A tyrosine stood on a helix of the target, Enterococcus deoxyribose-phosphate aldolase, with its broad ring available to a partner. Isoleucines and a small serine lay beside it, and charged and amide side chains lined the edges of the site. A 66-residue minibinder met this surface with two helices and the loop between them.

Target sequence: MELELQRLSIMLIDPSFTDQQFTEEILFLKDFPVRSIFVLPYNVARAKQLLAGTMIQVSSFADYPLGSGTLAKKAFETGQLYRDGASNVFVTMPSEQLAMYGNQSYQALEQLSFGRKALGFFFDSGHLTDNQKQLLTMDLAELRVSAISLGVNLTMEQAIYDMSIFRTTRNKRMTFQVNVKAPTLLEIELLFQAGASYIGISNGREILPLISKWN

Starting binder: SREEERRRLLRYADRNLQFAIQQFEILQAASDSDDDDDDDNAPFTLEDILWPIDFSLKMIRIAAKL

Folding the sequences together gives this model.
Amino acid sequence: MELELQRLSIMLIDPSFTDQQFTEEILFLKDFPVRSIFVLPYNVARAKQLLAGTMIQVSSFADYPLGSGTLAKKAFETGQLYRDGASNVFVTMPSEQLAMYGNQSYQALEQLSFGRKALGFFFDSGHLTDNQKQLLTMDLAELRVSAISLGVNLTMEQAIYDMSIFRTTRNKRMTFQVNVKAPTLLEIELLFQAGASYIGISNGREILPLISKWN
Amino acid sequence: SREEERRRLLRYADRNLQFAIQQFEILQAASDSDDDDDDDNAPFTLEDILWPIDFSLKMIRIAAKL
């Protein structure tokens, strides 16, 4: 079975990268038709410029990593990220307030309308309890936003468990990206079989040439 | 190594089966209740449990071939 590069996102979100390391990595990645490269907010404009002429999307997170910022902070940063060239913005949502406040806060963000730009939510599922994930799965059914990004550097066990529970959402338009630390080719295939729509990986330099030769 | 990969796959399958067993126990407890409203409020269906079981079996079959 052919693995589709268009279902892979490259997670380039290490804050310790120098500008030179970041540039070199983007220049390597631009030769592979992946779906997206995820970058920290301050790198969006630079990533967009470096990826000019490609079909690779630039994606980022608003209010990352905690999601504890005000609605106004989330909205302002999201708008600025689109102006800087992001195709997709995932707003970081706090986990511990999900059952009490989360649905109304998510509805407020959805009402703000960012034009025709893609809006998603990010949940740091690596720090959610099983009960919190079950509650989140129910809340997903009520969202108008259909793009969800899960975790950072998840283990395979965490990512498979996430897909086993979140795929049960009654919102069948939902797409899930699970963000996994350095999966193998077999593990990438297993996550697609588990129901992931997209996979974020940290090891693009190692994996992308292997997929290209395999295809 | 192949042995390490086999052990990882079996661990993934085991964790996923434990999830399915836990969800089945929730459904069974709701079925044993005389409260008819519990059936309408179940957070998941039997099909939601069967899929993780099938996926775990796939991972076990792959591990057996390594």

Structures and outcomes alike were computed, so every ranking came from prediction rather than experiment. Each round altered the incumbent, the best design so far, and was compared with it. Below, residues numbered up to 66 belong to the binder, and all higher numbers to the target.

## Round 1: position 16

With Asn16→His in the first helix, the design ranked far higher and became the incumbent. Asparagine had offered only a hydrogen bond to the target's Ser164. Histidine kept that bond and also laid its ring against Ile160, Tyr161 and Ser164. The gain probably came from a side chain that could both satisfy a hydroxyl and cover the nonpolar surface around it.

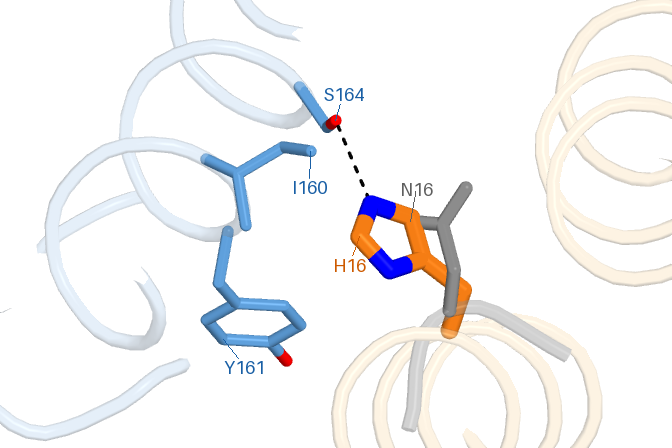
Asn16→His, with the old side chain in gray, the new one in orange, and target residues Ile160, Tyr161 and Ser164 in blue. The close-ups each come from a single predicted structure, whose polar contacts are dashed; the text counts only contacts that most of the models share.

## Round 2: positions 12, 52 and 59

Tyr12→Trp, Pro52→Phe and Met59→Leu together ranked higher, and all were carried forward. Tryptophan covered Met156, Glu157 and Ile160 as tyrosine had, but gave up a hydrogen bond to Glu187. Phe52 reached Ser164 and Ile165, where proline had made no lasting contact, and Leu59 settled against Leu190, which methionine had only grazed. Removing a proline may also have steadied the second helix, though no single change could be credited.

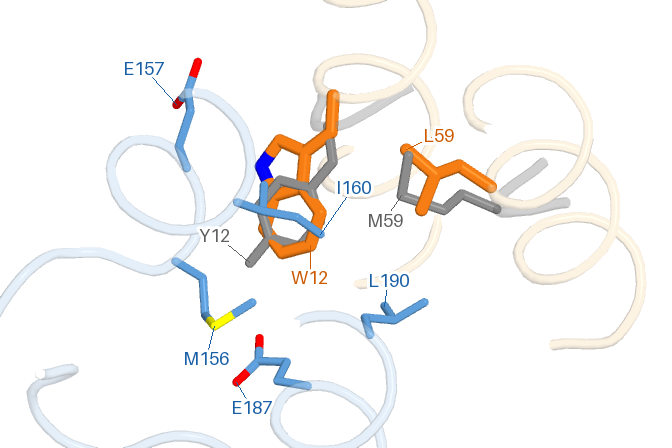
Tyr12→Trp and Met59→Leu beside the target's Met156, Glu157, Ile160, Glu187 and Leu190.

## Round 3: positions 43, 52 and 59

Pro43→Val, Phe52→Trp and Leu59→Lys ranked far lower. In the incumbent, Pro43 in the loop touched Gln134 and Met138, Phe52 met Ser164 and Ile165, and Leu59 met Leu190. The variant could not be placed reliably on the target, so its contacts were unknown. Crowding by tryptophan, a charge beside Leu190 and a looser loop were all possible causes.

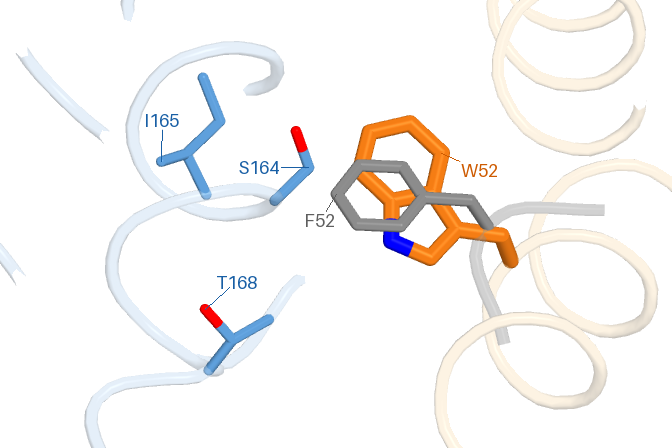
Phe52→Trp with the target's Ser164, Ile165 and Thr168.

## Round 4: positions 19, 52 and 58

The combination of Phe19→Arg, Phe52→His and Lys58→Gln ranked far below the incumbent. Phe19 had rested among Asp130, Gln134, Tyr161 and Ile165, whereas arginine kept only Tyr161 and a hydrogen bond to Gln134. His52 scarcely reached Ser164, and Gln58 lost the lysine's hydrogen bond to Gln193. His16 also let go of Ile160 and Ser164. New salt bridges elsewhere apparently could not make up for these losses.

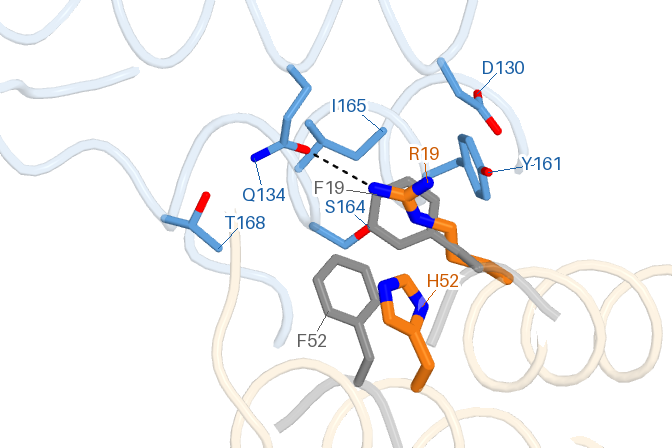
Phe19→Arg and Phe52→His among the target's Asp130, Gln134, Tyr161, Ser164 and Ile165.

## Round 5: position 19

Made alone, Phe19→Arg ranked far lower. Arginine exchanged all the ring's packing for a hydrogen bond to Ser164, while His16 lost Ile160 and Phe52 lost Ile165. A flexible, charged side chain seemed a poor fit here, and the phenyl ring probably helped to seat its neighbours as well.

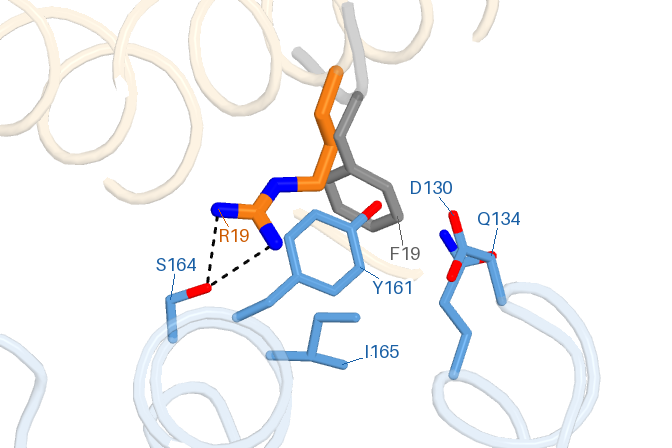
Phe19→Arg with the target's Asp130, Gln134, Tyr161, Ser164 and Ile165.

## Round 6: positions 15 and 59

Arg15→Ala with Leu59→Phe ranked about level with the incumbent, which stayed. Alanine still touched Tyr161, but shed both the arginine's salt bridge to Glu157 and its close approach to the positive Lys133. Phe59 kept Leu190 and added Ile160. The extra contact brought the pair no clear advantage.

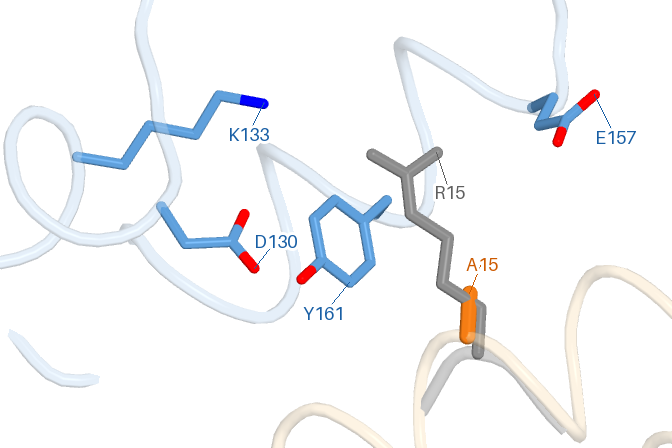
Arg15→Ala near the target's Asp130, Lys133, Glu157 and Tyr161.

## Round 7: position 15

Arg15→Met left the ranking essentially unchanged and was not kept. Methionine lay against Glu157 and Tyr161 without carrying a charge. Arginine's attraction to Glu157 may have been roughly cancelled by repulsion from Lys133, which would explain why a neutral side chain served as well.

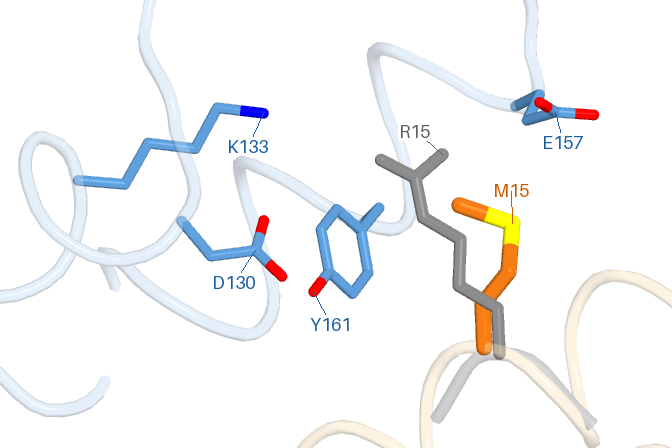
Arg15→Met beside the target's Asp130, Lys133, Glu157 and Tyr161.

## Round 8: positions 16, 19 and 44

A design bearing His16→Val, Phe19→Ile and Phe44→Tyr ranked far lower and yielded no dependable model of the complex. Valine could not supply the hydrogen bond to Ser164, and isoleucine removed the ring beside Tyr161. Tyrosine added a hydroxyl where the loop's Phe44 had met Gln134, Ile165 and Thr168. The β-branched residues may also have weakened the first helix, but these effects could not be separated.

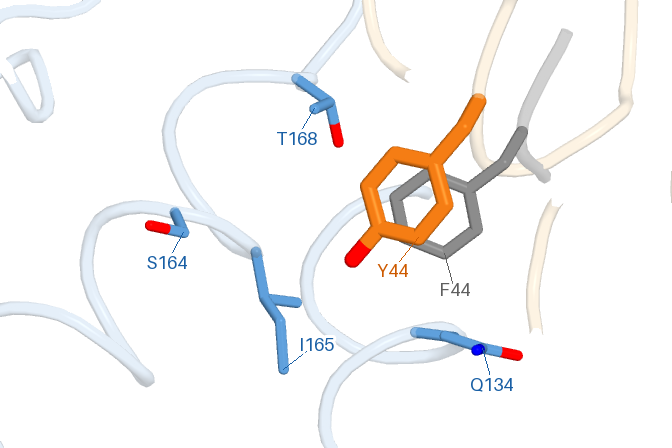
Phe44→Tyr with the target's Gln134, Ser164, Ile165 and Thr168.

## Round 9: positions 16 and 52

After His16→Gln and Phe52→Val, the design ranked far lower, and its position on the target was uncertain. Both original rings had bordered Ser164, with His16 covering Ile160 and Tyr161, and Phe52 covering Ile165. Glutamine could in principle still form a hydrogen bond, so the loss of flat packing surface was a plausible cause.

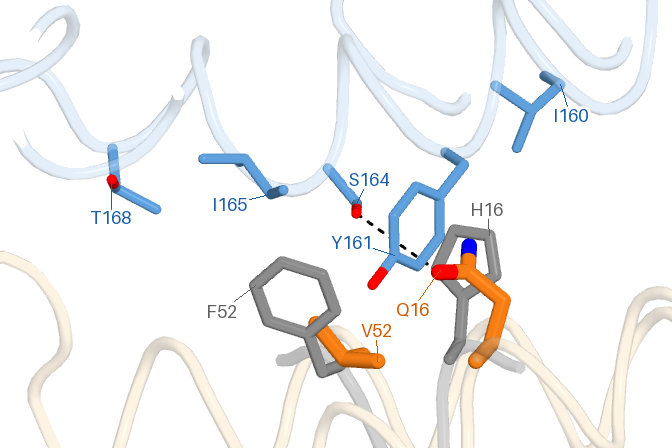
His16→Gln and Phe52→Val around the target's Ile160, Tyr161, Ser164 and Ile165.

## Round 10: positions 15 and 55

Arg15→Thr and Phe55→Pro sent the design far down the ranking, and no trustworthy arrangement emerged. Phe55 had spanned Ile160, Gln193 and Ala194. Proline removed that ring and, lacking a backbone NH, could have distorted the second helix. It was the likelier cause, since position 15 had already tolerated losing its salt bridge, although threonine was not tested alone.

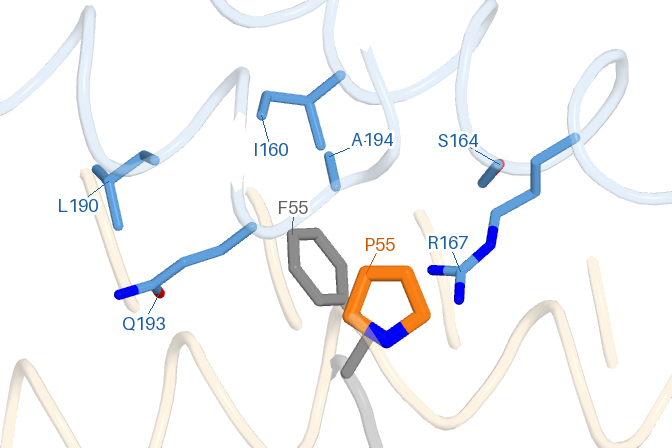
Phe55→Pro facing the target's Ile160, Leu190, Gln193 and Ala194.

## Round 11: position 19

Phe19→Pro ranked lower. Proline retained Tyr161 but no longer reached Asp130, Gln134 or Ile165. His16 lost Ile160, Phe44 lost Ile165, and Arg15 switched its salt bridge from Glu157 to Asp130. Reduced packing and helix strain probably both contributed. The penalty was milder than arginine's, perhaps because proline brought no charge.

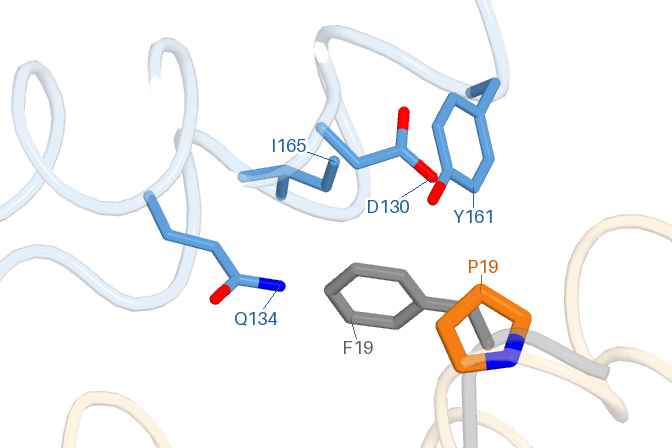
Phe19→Pro among the target's Asp130, Gln134, Tyr161 and Ile165.

## Round 12: positions 19, 55 and 58

Together, Phe19→Leu, Phe55→Leu and Lys58→Leu ranked below the incumbent. Leu19 held Tyr161 and Ile165 but lost Asp130 and Gln134. Leu55 merely brushed the target, and Leu58 touched Gln193 without the former hydrogen bond. The result suggested that hydrophobicity was not enough without the reach of the rings, though the lost bond may have mattered too.

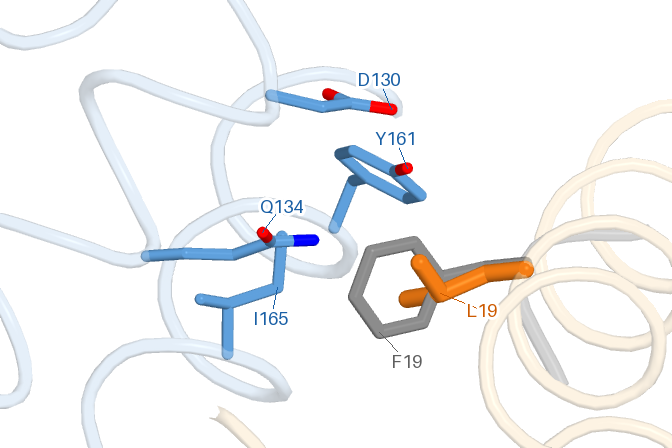
Phe19→Leu with the target's Asp130, Gln134, Tyr161 and Ile165.

## Round 13: positions 8, 11 and 52

Arg8→Phe, Arg11→Lys and Phe52→Leu ranked far lower, leaving no reliable picture of the interface. Arg8 had paired with Glu187, and Arg11 with Glu157. Lysine preserved the charge at position 11, but phenylalanine removed it at position 8. That loss, a poorer fit of Leu52 against Ser164 and Ile165, or both might have explained the fall.

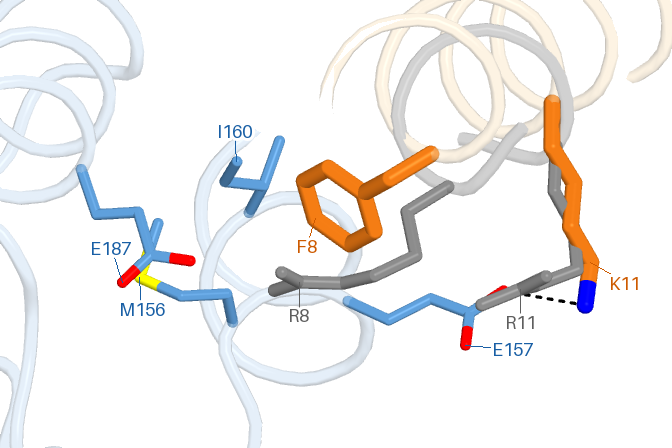
Arg8→Phe and Arg11→Lys near the target's Met156, Glu157, Ile160 and Glu187.

## Round 14: positions 5 and 44

With Glu5→Met and Phe44→Met, the design ranked higher and replaced the incumbent. Glu5 had hardly reached Leu186, whereas methionine lay against both Leu186 and Glu187. In the loop, Met44 kept Thr168 but gave up Gln134 and Ile165. Added packing and the removal of a negative charge near Glu187 offered a likely explanation, but neither change was tried separately.

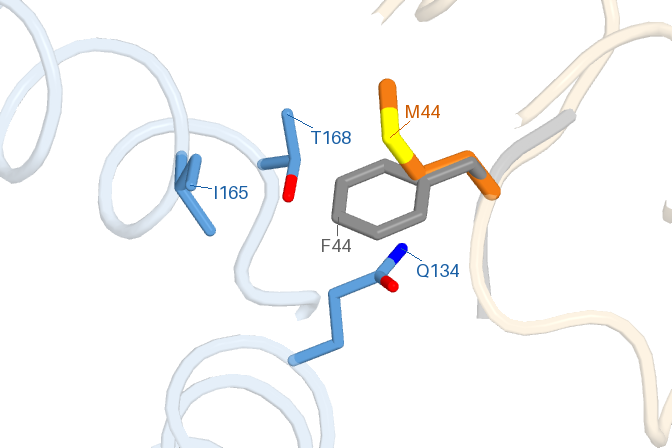
Phe44→Met beside the target's Gln134, Ile165 and Thr168.

## Round 15: position 62

Ile62→Leu ranked about even with the new incumbent and was not adopted. Leucine kept the contact with Leu186 and added Leu190. This position near the end of the second helix appeared to accept either aliphatic shape.

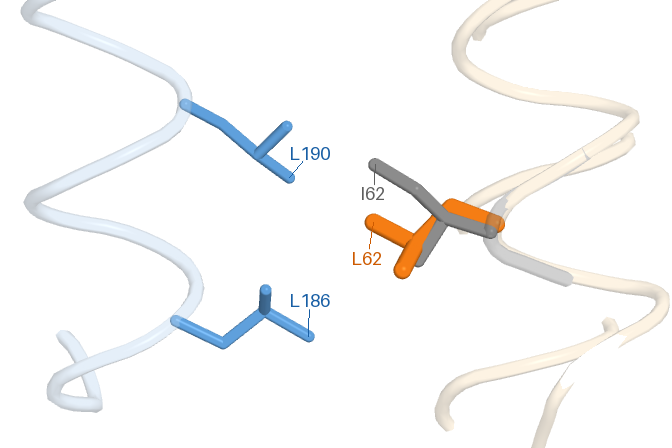
Ile62→Leu with the target's Leu186 and Leu190.

## Round 16: positions 15 and 52

The pair Arg15→Gly and Phe52→Leu ranked lower. Glycine lost the salt bridge to Glu157 and only skimmed Tyr161, while Leu52 lost Ile165 and made faint contact with Ser164. Met5 also slipped from Leu186, and Trp12 from Glu187. Leucine seemed unable to fill the ring's place, although glycine could also have loosened the first helix.

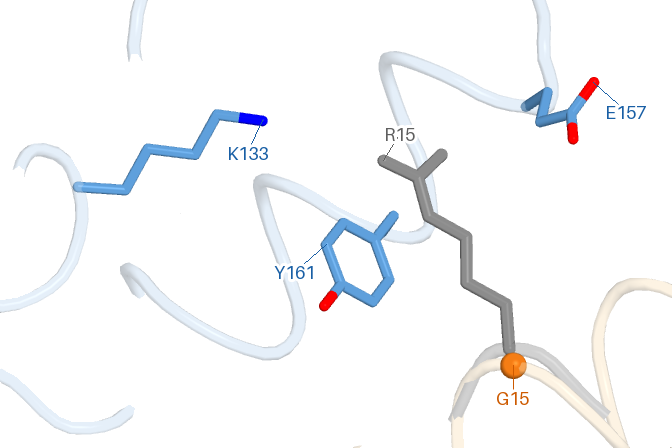
Arg15→Gly near the target's Lys133, Glu157 and Tyr161.

## Round 17: positions 11 and 22

Arg11→Lys and Gln22→Met made no appreciable difference to the ranking, and the incumbent stood. Lysine maintained the salt bridge to Glu157 and rested against that residue, suggesting that either positive side chain would do. Gln22 had been at the margin of Asp130, and methionine found no consistent partner.

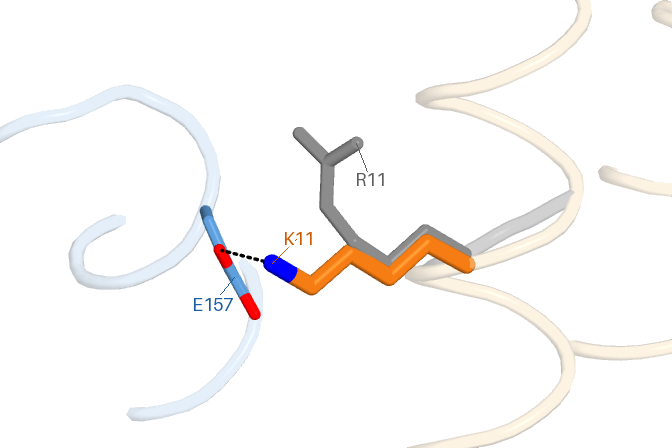
Arg11→Lys with the target's Glu157.

## The resulting design

The best design came from round 14. It carried Glu5→Met, Tyr12→Trp, Asn16→His, Phe44→Met, Pro52→Phe and Met59→Leu, ranked far higher than the start, and had a confidently predicted interface.

Final binder: SREEMRRRLLRWADRHLQFAIQQFEILQAASDSDDDDDDDNAPMTLEDILWFIDFSLKLIRIAAKL

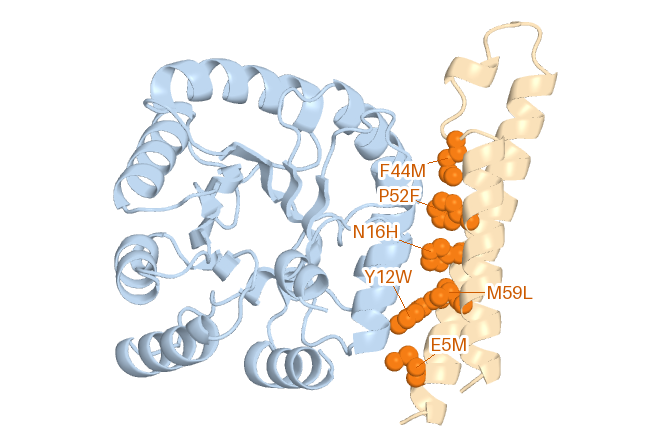
The whole final complex, with the target in pale blue, the binder in pale orange, and side chains that differ from the start as orange spheres.

The predictions favored a cluster of rings over the target's Ile160, Tyr161, Ser164 and Ile165. Single changes gave the firmest evidence for His16, which combined packing with a hydrogen bond, and for Phe19. Support for Trp12, Phe52 and Phe55 came only from combined changes.

Around this core, the favored design placed nonpolar side chains at positions 5, 59 and 62 against Leu186 and Leu190, and positive ones at 8 and 11 opposite Glu187 and Glu157. There was latitude for methionine or alanine at 15, lysine at 11, methionine at 44, phenylalanine at 59 and leucine at 62. The predictions argued against arginine at 19, against proline in place of the helical phenylalanines, and against combinations that traded the central rings for smaller or more polar side chains.